The target is a phage-related protein from Bradyrhizobium: MANSKSAIKSSERKEDVPLEFVGSSLEDLSAFPLPCKKEIGFALRAAQKGGKGENVKPLKGFGGASVLQIKSSFDGDTFRAVYTVQLKGAIYVLHAFQKKSTKGKTTSQNDKDLIRTRLNAAIELHAEKENEQSKKHKRQR

The starting binder is an antibody Fv: VH: QVQLQHSGGGLEQPGGSLRISCAASGFTFDFFDDSWVRQAPGKGLQWVSTIFDIFRSKHYADSVRGRFTVSRDTSKNMVYLQMNSLRVEDTALYYCVKSYSVFDFWGQGTLVTVSS VL: DIQMTQSPATLSVSPGETVTLSCRASQSVYNAVAWYRHKAGQAPMILVSGASTRESGAPARFSGSGYGTEFTLTITSLQSEDFAVYYCLQYLSEPVTFGQGTKVEVK

Backbone model:
């Protein structure tokens, strides 16, 4: 009786893209309740394989689908992780935070400001990695 | 078709070391967390350790922290538990467990006996 | 650490009976509770997760309930393979902890 997803493995067709955690995002995410960490972890694994979980939506105010938000609800509170989808070759996890049920549904301005700061840092880090990879290929030729 | 095959159990003296392992087959790398759970003779189940792939962390029960080390070789689909400074209280049947959500897939266990 | 306390310790029943096993958490674990059946000489088998979600492969005679600190597992019409030890598990936070078990044995 199969209780696994071994029937289809996207990693067997191409390598999973790496995850990069910006700032304190890994530490913040690691502090979530275990059920929330598991749900978010599965969504991040799906993103590494080029897919998108059902609990993932574009983050409003960030240019359509350039930044996605993973949502995990627990006892009326919502735990969220935000990551990039338009930097080819890597996924950058920008922010993880909790939204209490009594505080409304929208992302706070402080969270949005931090996401913007870390998005810019991710873009710069990504450009640096692209330049270093190009220099390696030129030297090998 | 998920299978978890144990190896490496046996008898050891207090203060000794032993490495036990678990070979996995029949699933994808979608299972991100590997745990060890043990059962001492006549006792219930006790969580020992977890290795989290996505979060790049290894966690241990207080009773084994500093003595046991969990590790994984994803290229070989192997999970290991290095047990150092063994105590009689570590005598148990050790299960490797793959967690898709909550301790979903269990091996049959390997017996570790620590006695003088 | 969150303690999980199971009752009764032992339950002597006949095949075909309906039984309810109890598990109490020392603090709220919301719905982060799973139930396992453990037959001697075999690996534990997950029956229920999220307090009330029956897992794939678990027979329909198993149902779970509870939230917060009080949880139950109900087994309707006990079968021969149900005479075993049952464990509850809280998985809200580390260390994840099992109850001490309830042994269900034939009367």
């Amino acid at each position: 009786m199969a209780n696994s997803k071994s029937a289809i493995k996207s990693s067997e067709r191409k390598e999973d893209v790496p995850l990069e955690f910006v700032g304190s995002s890994l530490e913040d995410l690691s502090a979530f309740p275990l059920p929330c960490k598991k749900e978010i972890g599965f969504a991040l694994r799906a993103a590494q394989k080029g897919g998108k979980g059902e609990n993932v939506k574009p983050l409003k105010g960030f240019g359509g689908a350039s930044v996605l938000q993973i949502k995990s609800s627990f006892d009326g509170d919502t735990f969220r992780a935000v990551y990039t989808v338009q930097l080819k070759g890597a996924i950058y996890v920008l922010h993880a935070f909790q939204k209490k049920s009594t505080k409304g549904k929208t992302t706070s301005q402080n969270d949005k400001d931090l996401i913007r700061t870390r998005l810019n840092a991710a873009i710069e880090l990504h450009a640096e990695k692209e330049n270093e990879q190009s220099k390696k290929h030129k030297r090998q030729r | 078709q998920v299978q978890l095959q144990h190896s490496g159990g046996g008898l050891e003296q207090p203060g000794g070391s032993l490495r036990i392992s678990c070979a996995a087959s029949g699933f994808t790398f979608d299972f991100f967390d590997d745990s060890w759970v043990r059962q001492a003779p006549g006792k219930g189940l006790q969580w020992v350790s977890t290795i989290f792939d996505i979060f790049r962390s290894k966690h241990y029960a207080d009773s084994v922290r500093g003595r046991f080390t969990v590790s994984r070789d994803t290229s070989k689909n192997m999970v290991y538990l290095q047990m150092n400074s063994l105590r009689v209280e570590d005598t148990a049947l050790y299960y490797c467990v793959k967690s898709y959500s909550v301790f979903d897939f269990w091996g049959q266990g390997t017996l570790v006996t620590v006695s003088s | 650490d969150i303690q999980m306390t199971q009752s009764p310790a032992t339950l002597s029943v006949s095949p075909g009976e309906t039984v309810t096993l109890s598990c109490r958490a020392s603090q709220s674990v919301y719905n982060a509770v799973a139930w396992y059946r453990h037959k001697a000489g075999q690996a534990p088998m997950i029956l229920v997760s999220g307090a009330s979600t029956r897992e794939s492969g678990a027979p329909a005679r198993f149902s779970g309930s509870g939230y917060g600190t009080e949880f139950t597992l109900t087994i309707t019409s006990l079968q021969s393979e149900d005479f075993a030890v049952y464990y509850c598990l809280q998985y809200l936070s580390e260390p994840v902890t099992f109850g001490q078990g309830t042994k269900v044995e034939v009367k």

The site is largely helical. Target Leu26 and Leu29 form a hydrophobic patch with the strand residues Leu19 and Phe21, while the stretch from Leu34 to Lys49 mixes nonpolar surface with positive charges. Target Phe74 and Asp75 meet the antibody's light chain.

Binder residues are marked HC (heavy chain) or LC (light chain) and numbered sequentially along each chain. Every structure and outcome here is a model's prediction, and none comes from an experiment. Each candidate is built on and compared with the template, the best design so far.

What is the expected binding outcome of HC Phe27Gln/Asp30Gln/Arg56Ile?

Probably much weaker binding. In the template, HC Asp30 of CDR-H1 forms a salt bridge with target Lys49, while the other two residues make no lasting contact. The candidate cannot be placed reliably on the target, so the damage cannot be traced to any one edit.

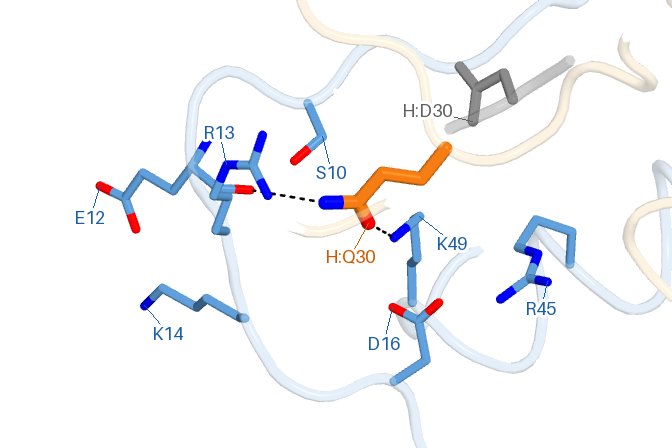
HC Asp30Gln is shown with target residues including Arg45 and Lys49, with the old side chain gray, the new one orange and the target's residues blue. Only one of the repeated predictions is pictured each time, with dashes for its possible hydrogen bonds; the description keeps to bonds found in a majority of the models.

Does HC Thr28Ser with LC Asn31Val raise, lower or preserve binding?

It is predicted to lower it. HC Thr28 rests against target Lys9, whereas the smaller serine only grazes that area, and LC Val31 gives up a faint contact with target Phe74. Elsewhere, HC Phe31 gains target Arg45, but HC Ile54 leaves target Leu19 and HC Ser99 loses its backbone hydrogen bond to target Lys38. Either edit could be responsible.

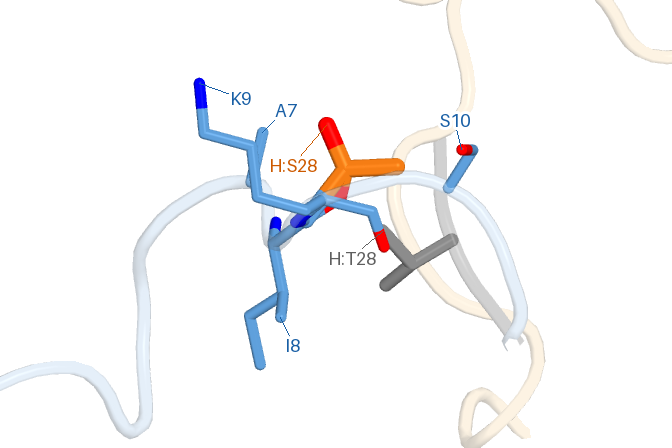
HC Thr28Ser is shown with target Ala7 through Ser10, the old binder overlaid on the new pose.

How does HC Thr28Tyr/Asp30Leu affect affinity?

Predicted affinity decreases. HC Tyr28 trades target Lys9 for packing and a backbone hydrogen bond with target Ser10. HC Leu30 lies against target Ile8 and Lys49 but cannot form a salt bridge, and the HC Ser99 bond goes too. The new contacts apparently do not repay the losses.

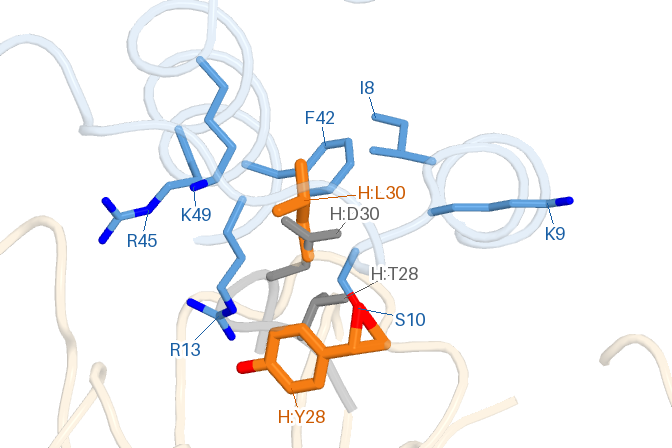
HC Thr28Tyr/Asp30Leu is shown with target residues including Ile8, Lys9, Ser10 and Lys49.

Is binding lost with HC Phe29Ala and LC Tyr30Phe?

No, predicted binding is preserved, and the template stays. HC position 29 has no steady contact either way, and LC Phe30 covers target Phe74 and Asp75 as tyrosine does. The HC Ser99 bond disappears here as well, so its loss need not be costly.

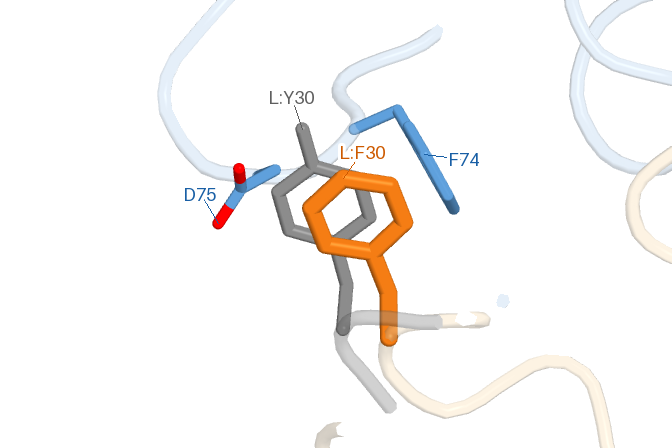
LC Tyr30Phe is shown with target Phe74 and Asp75.

Would dropping HC Phe31Tyr from the panel mean missing a better binder?

Yes, it is predicted to bind better, and it becomes the template. HC Phe31 has no settled contact, but tyrosine lies against target Lys38, Gly41 and Phe42. HC Phe52 also gains target Lys37, and LC Glu94 gains target Leu34. The added hydroxyl shows no hydrogen bond of its own, though it may help the ring settle on this partly polar surface.

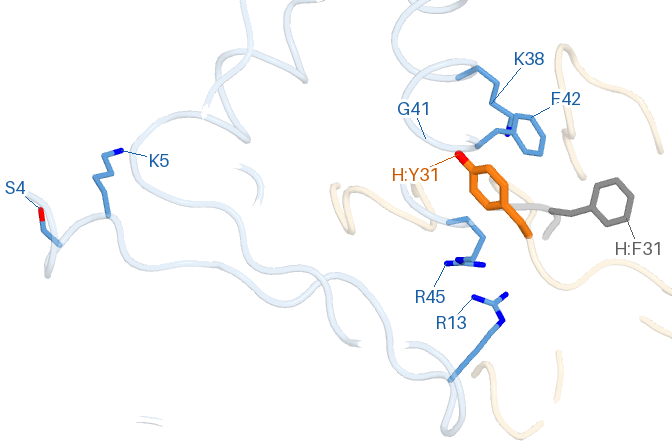
HC Phe31Tyr is shown with target residues including Lys38, Gly41 and Phe42.

Would HC Tyr31Val/Phe52Ala count as affinity maturation?

No, it erodes modelled affinity. The binder shifts, and HC Val31 meets target Phe42, Arg45 and Ala46, leaving Lys38 and Gly41. HC Ala52 loses the phenylalanine's contacts with target Leu34 and Lys37. Removing the two rings plausibly loosens the fit, but their shares cannot be separated.

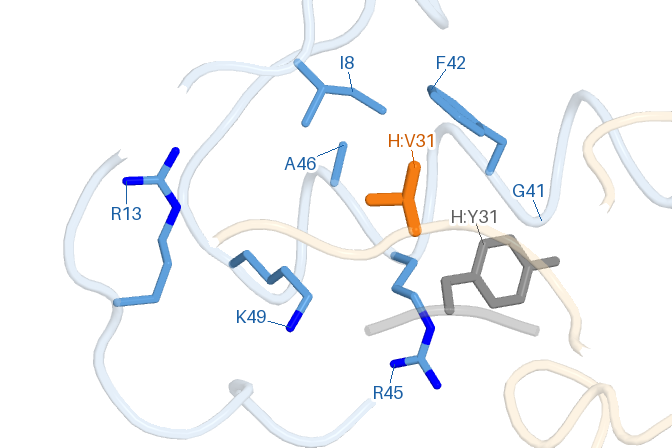
HC Tyr31Val is shown with target residues including Phe42, Arg45 and Ala46.

What outcome is expected from HC Ile54Val with LC Ser93Gln?

Probably improved binding, and both edits enter the template. In CDR-H2, the shorter HC Val54 keeps target Gly41, Leu44 and Arg45 but gives up Leu19. LC position 93 only brushes target Leu34 before and after, and HC Phe52 loses its contact with that leucine. These contacts do not explain the gain.

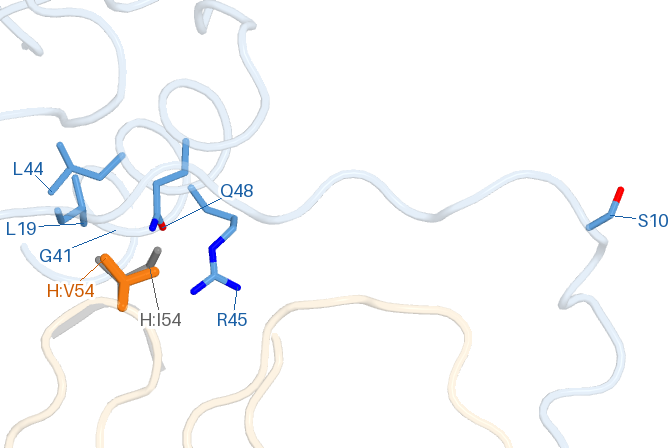
HC Ile54Val is shown with target residues including Leu19, Gly41, Leu44 and Arg45.

Does HC Tyr100Gln raise, lower or preserve binding?

It lowers predicted binding. HC Tyr100 of CDR-H3 leans on target Phe42 and makes a backbone hydrogen bond to target Lys38, while glutamine hardly reaches either. HC Tyr31 and HC Ser99 also lose their hold on that lysine, suggesting that the ring both covers hydrophobic surface and steadies its neighbours.

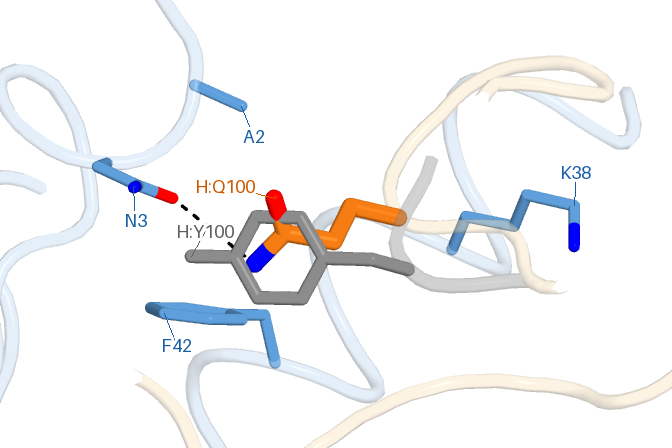
HC Tyr100Gln is shown with target Ala2, Asn3, Lys38 and Phe42.

What effect does HC Phe55Val have on affinity?

Computed affinity falls sharply. HC Phe55 of CDR-H2 spans target Phe21, Leu26, Leu29, Lys37 and Gly41, and valine keeps only Phe21 and Leu26. The binder shifts, and HC Tyr31 leaves target Lys38 and Gly41. Being hydrophobic seems insufficient here without the reach of a ring.

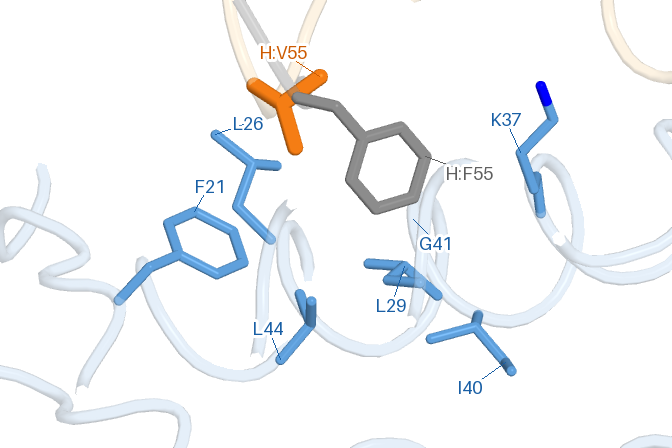
HC Phe55Val is shown with target residues including Phe21, Leu26, Leu29 and Lys37.

Is binding lost with HC Phe55Thr?

Yes, predicted binding declines steeply. Threonine, shaped like valine but more polar, likewise reaches only target Phe21 and Leu26. This time the binder stays in place, which points to the underfilled pocket as the likely cost in both candidates.

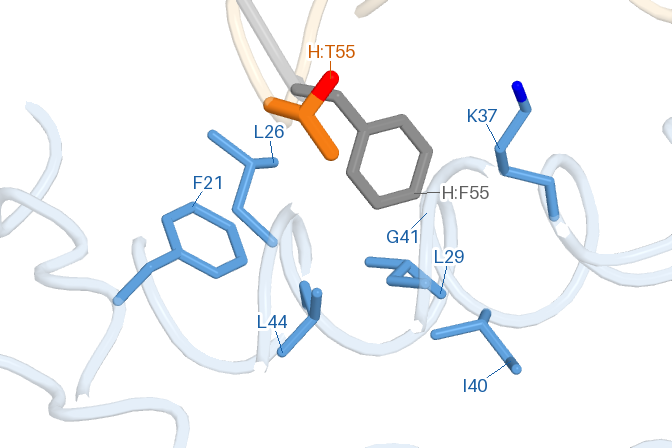
HC Phe55Thr is shown with target residues including Phe21, Leu26, Leu29 and Gly41.

Would leaving out LC Tyr30Phe, now as a lone edit, mean missing a better binder?

No, it is expected to bind about the same, and the template keeps tyrosine. Either ring in this CDR-L1 position sits against target Phe74 and Asp75, so the hydroxyl appears to add little.

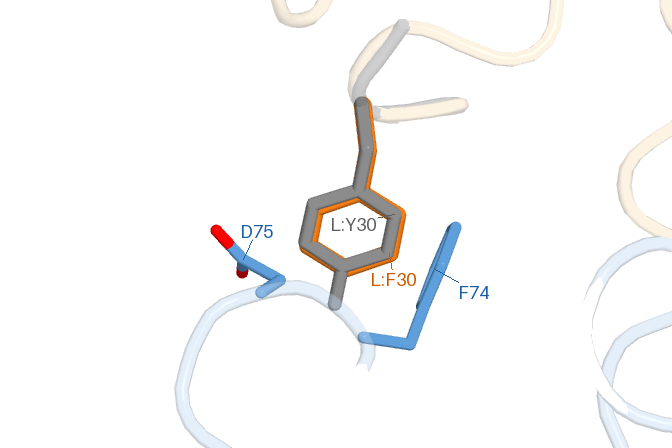
LC Tyr30Phe is shown beside target Phe74 and Asp75.

Would HC Asp30Tyr/Phe55Tyr/Ser57Thr be an affinity-maturing change?

Yes, it matures predicted affinity, and all three edits carry forward. HC Tyr30 gives up the salt bridge but keeps a backbone hydrogen bond to target Arg45 and lies along target Arg45 and Lys49, whose long side chains suit an aromatic face. HC Tyr55 retains the pocket contacts and adds hydrogen bonds to the backbone of target Lys37 and Gly41. HC Thr57 presses on target Leu26, where serine only skims target Lys37. Each could help, and none is tested alone.

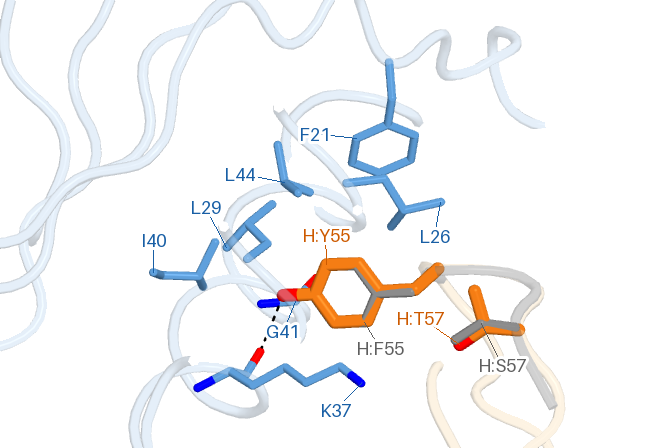
HC Phe55Tyr/Ser57Thr is shown with target residues including Leu26, Lys37 and Gly41.

What is the expected outcome of HC Tyr30Phe/Tyr31Leu?

Probably diminished binding. HC Phe30 keeps none of the tyrosine's hold on target Arg45 and Lys49. HC Leu31 meets target Arg45 instead of Lys38, Gly41 and Phe42. CDR-H1 seems to sit less well against the helix, though either edit might displace the other residue.

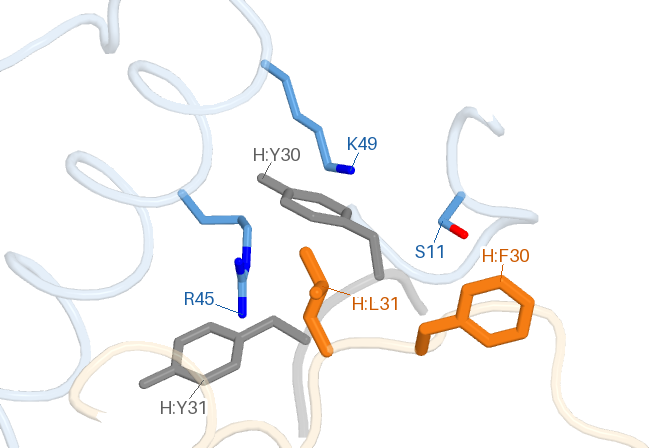
HC Tyr30Phe/Tyr31Leu is shown with target Ser11, Arg45 and Lys49, the old binder overlaid on the new pose.

Does HC Phe52Tyr raise, lower or preserve binding?

It preserves modelled binding and is not adopted. Both rings rest on target Lys37, and the hydroxyl finds no new partner.

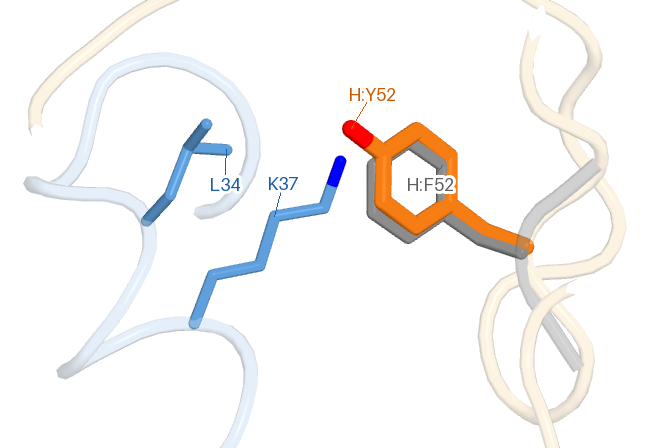
HC Phe52Tyr is shown with target Leu34 and Lys37.

How does HC Phe52Gln/Tyr55Gln affect affinity?

Predicted affinity drops greatly. The edits remove one ring from target Lys37 and another from the pocket beside it, and no reliable bound arrangement emerges. Flexible, polar glutamines probably cannot replace that packing, in keeping with the earlier losses at HC position 55.

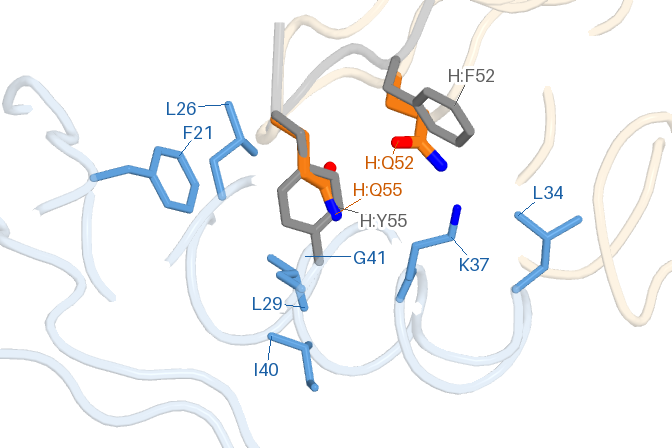
HC Phe52Gln/Tyr55Gln is shown with target residues including Phe21, Leu26, Leu29 and Lys37.

Is binding lost with HC Tyr30Trp?

No, it is predicted to stay about level, and the template is unchanged. Tryptophan keeps the tyrosine's contacts with target Arg45 and Lys49 and extends to target Ala7, Phe42 and Ala46. The wider footprint brings no evident gain.

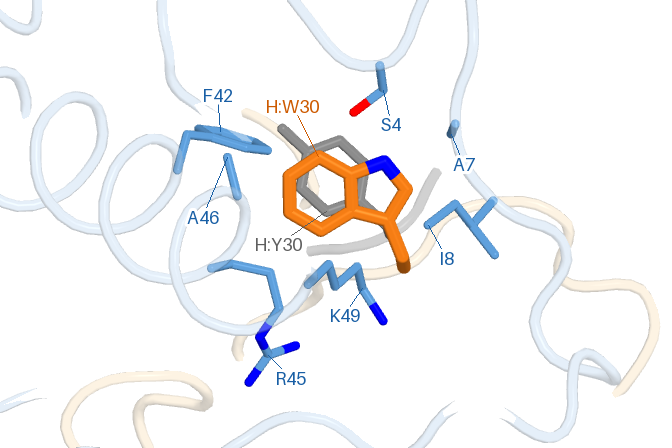
HC Tyr30Trp is shown with target residues including Ala7, Phe42, Arg45, Ala46 and Lys49.

Which design is best overall?

It carries HC Asp30Tyr/Phe31Tyr/Ile54Val/Phe55Tyr/Ser57Thr and LC Ser93Gln. Its interface is modelled with confidence, and it is predicted to bind far better than the starting Fv.

Its sequence is: VH: QVQLQHSGGGLEQPGGSLRISCAASGFTFYYFDDSWVRQAPGKGLQWVSTIFDVYRTKHYADSVRGRFTVSRDTSKNMVYLQMNSLRVEDTALYYCVKSYSVFDFWGQGTLVTVSS VL: DIQMTQSPATLSVSPGETVTLSCRASQSVYNAVAWYRHKAGQAPMILVSGASTRESGAPARFSGSGYGTEFTLTITSLQSEDFAVYYCLQYLQEPVTFGQGTKVEVK

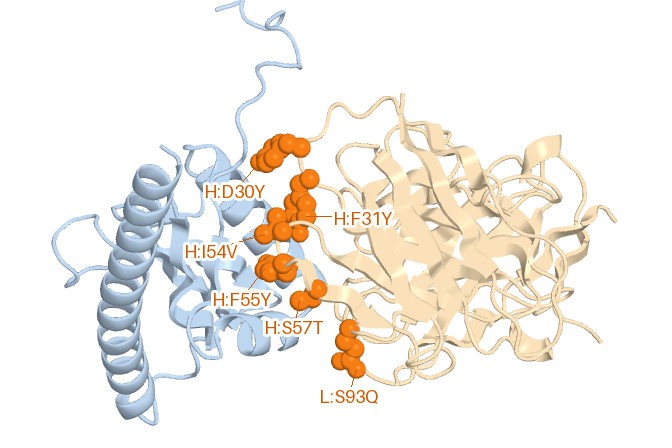
The whole final complex is shown with the target pale blue, the binder pale orange and the side chains that differ from the start as orange spheres.

What does this target want from a binder?

The predictions favor aromatic side chains along its helices. HC position 55 needs a ring that fills the pocket by target Phe21, Leu26 and Leu29, and tyrosine there also bonds to the target backbone. Tyrosine is favored at HC positions 31 and 100, around target Lys38 and Phe42. HC position 30 takes tyrosine or tryptophan against target Arg45 and Lys49, while HC position 52 and LC position 30 accept phenylalanine or tyrosine. HC Val54, HC Thr57 and LC Gln93 are supported only as parts of combined edits.

The best model also retains salt bridges from HC Asp33 to target Lys38 and from HC Asp53 to target Arg45, along with contacts from LC Tyr67, LC Tyr91 and LC Leu92, though no candidate tests these. Above all, the predictions argue against replacing the ring at HC position 55 with a small or flexible side chain. They also disfavor glutamine at HC position 100 and the tested combinations that put an aliphatic residue at HC position 31.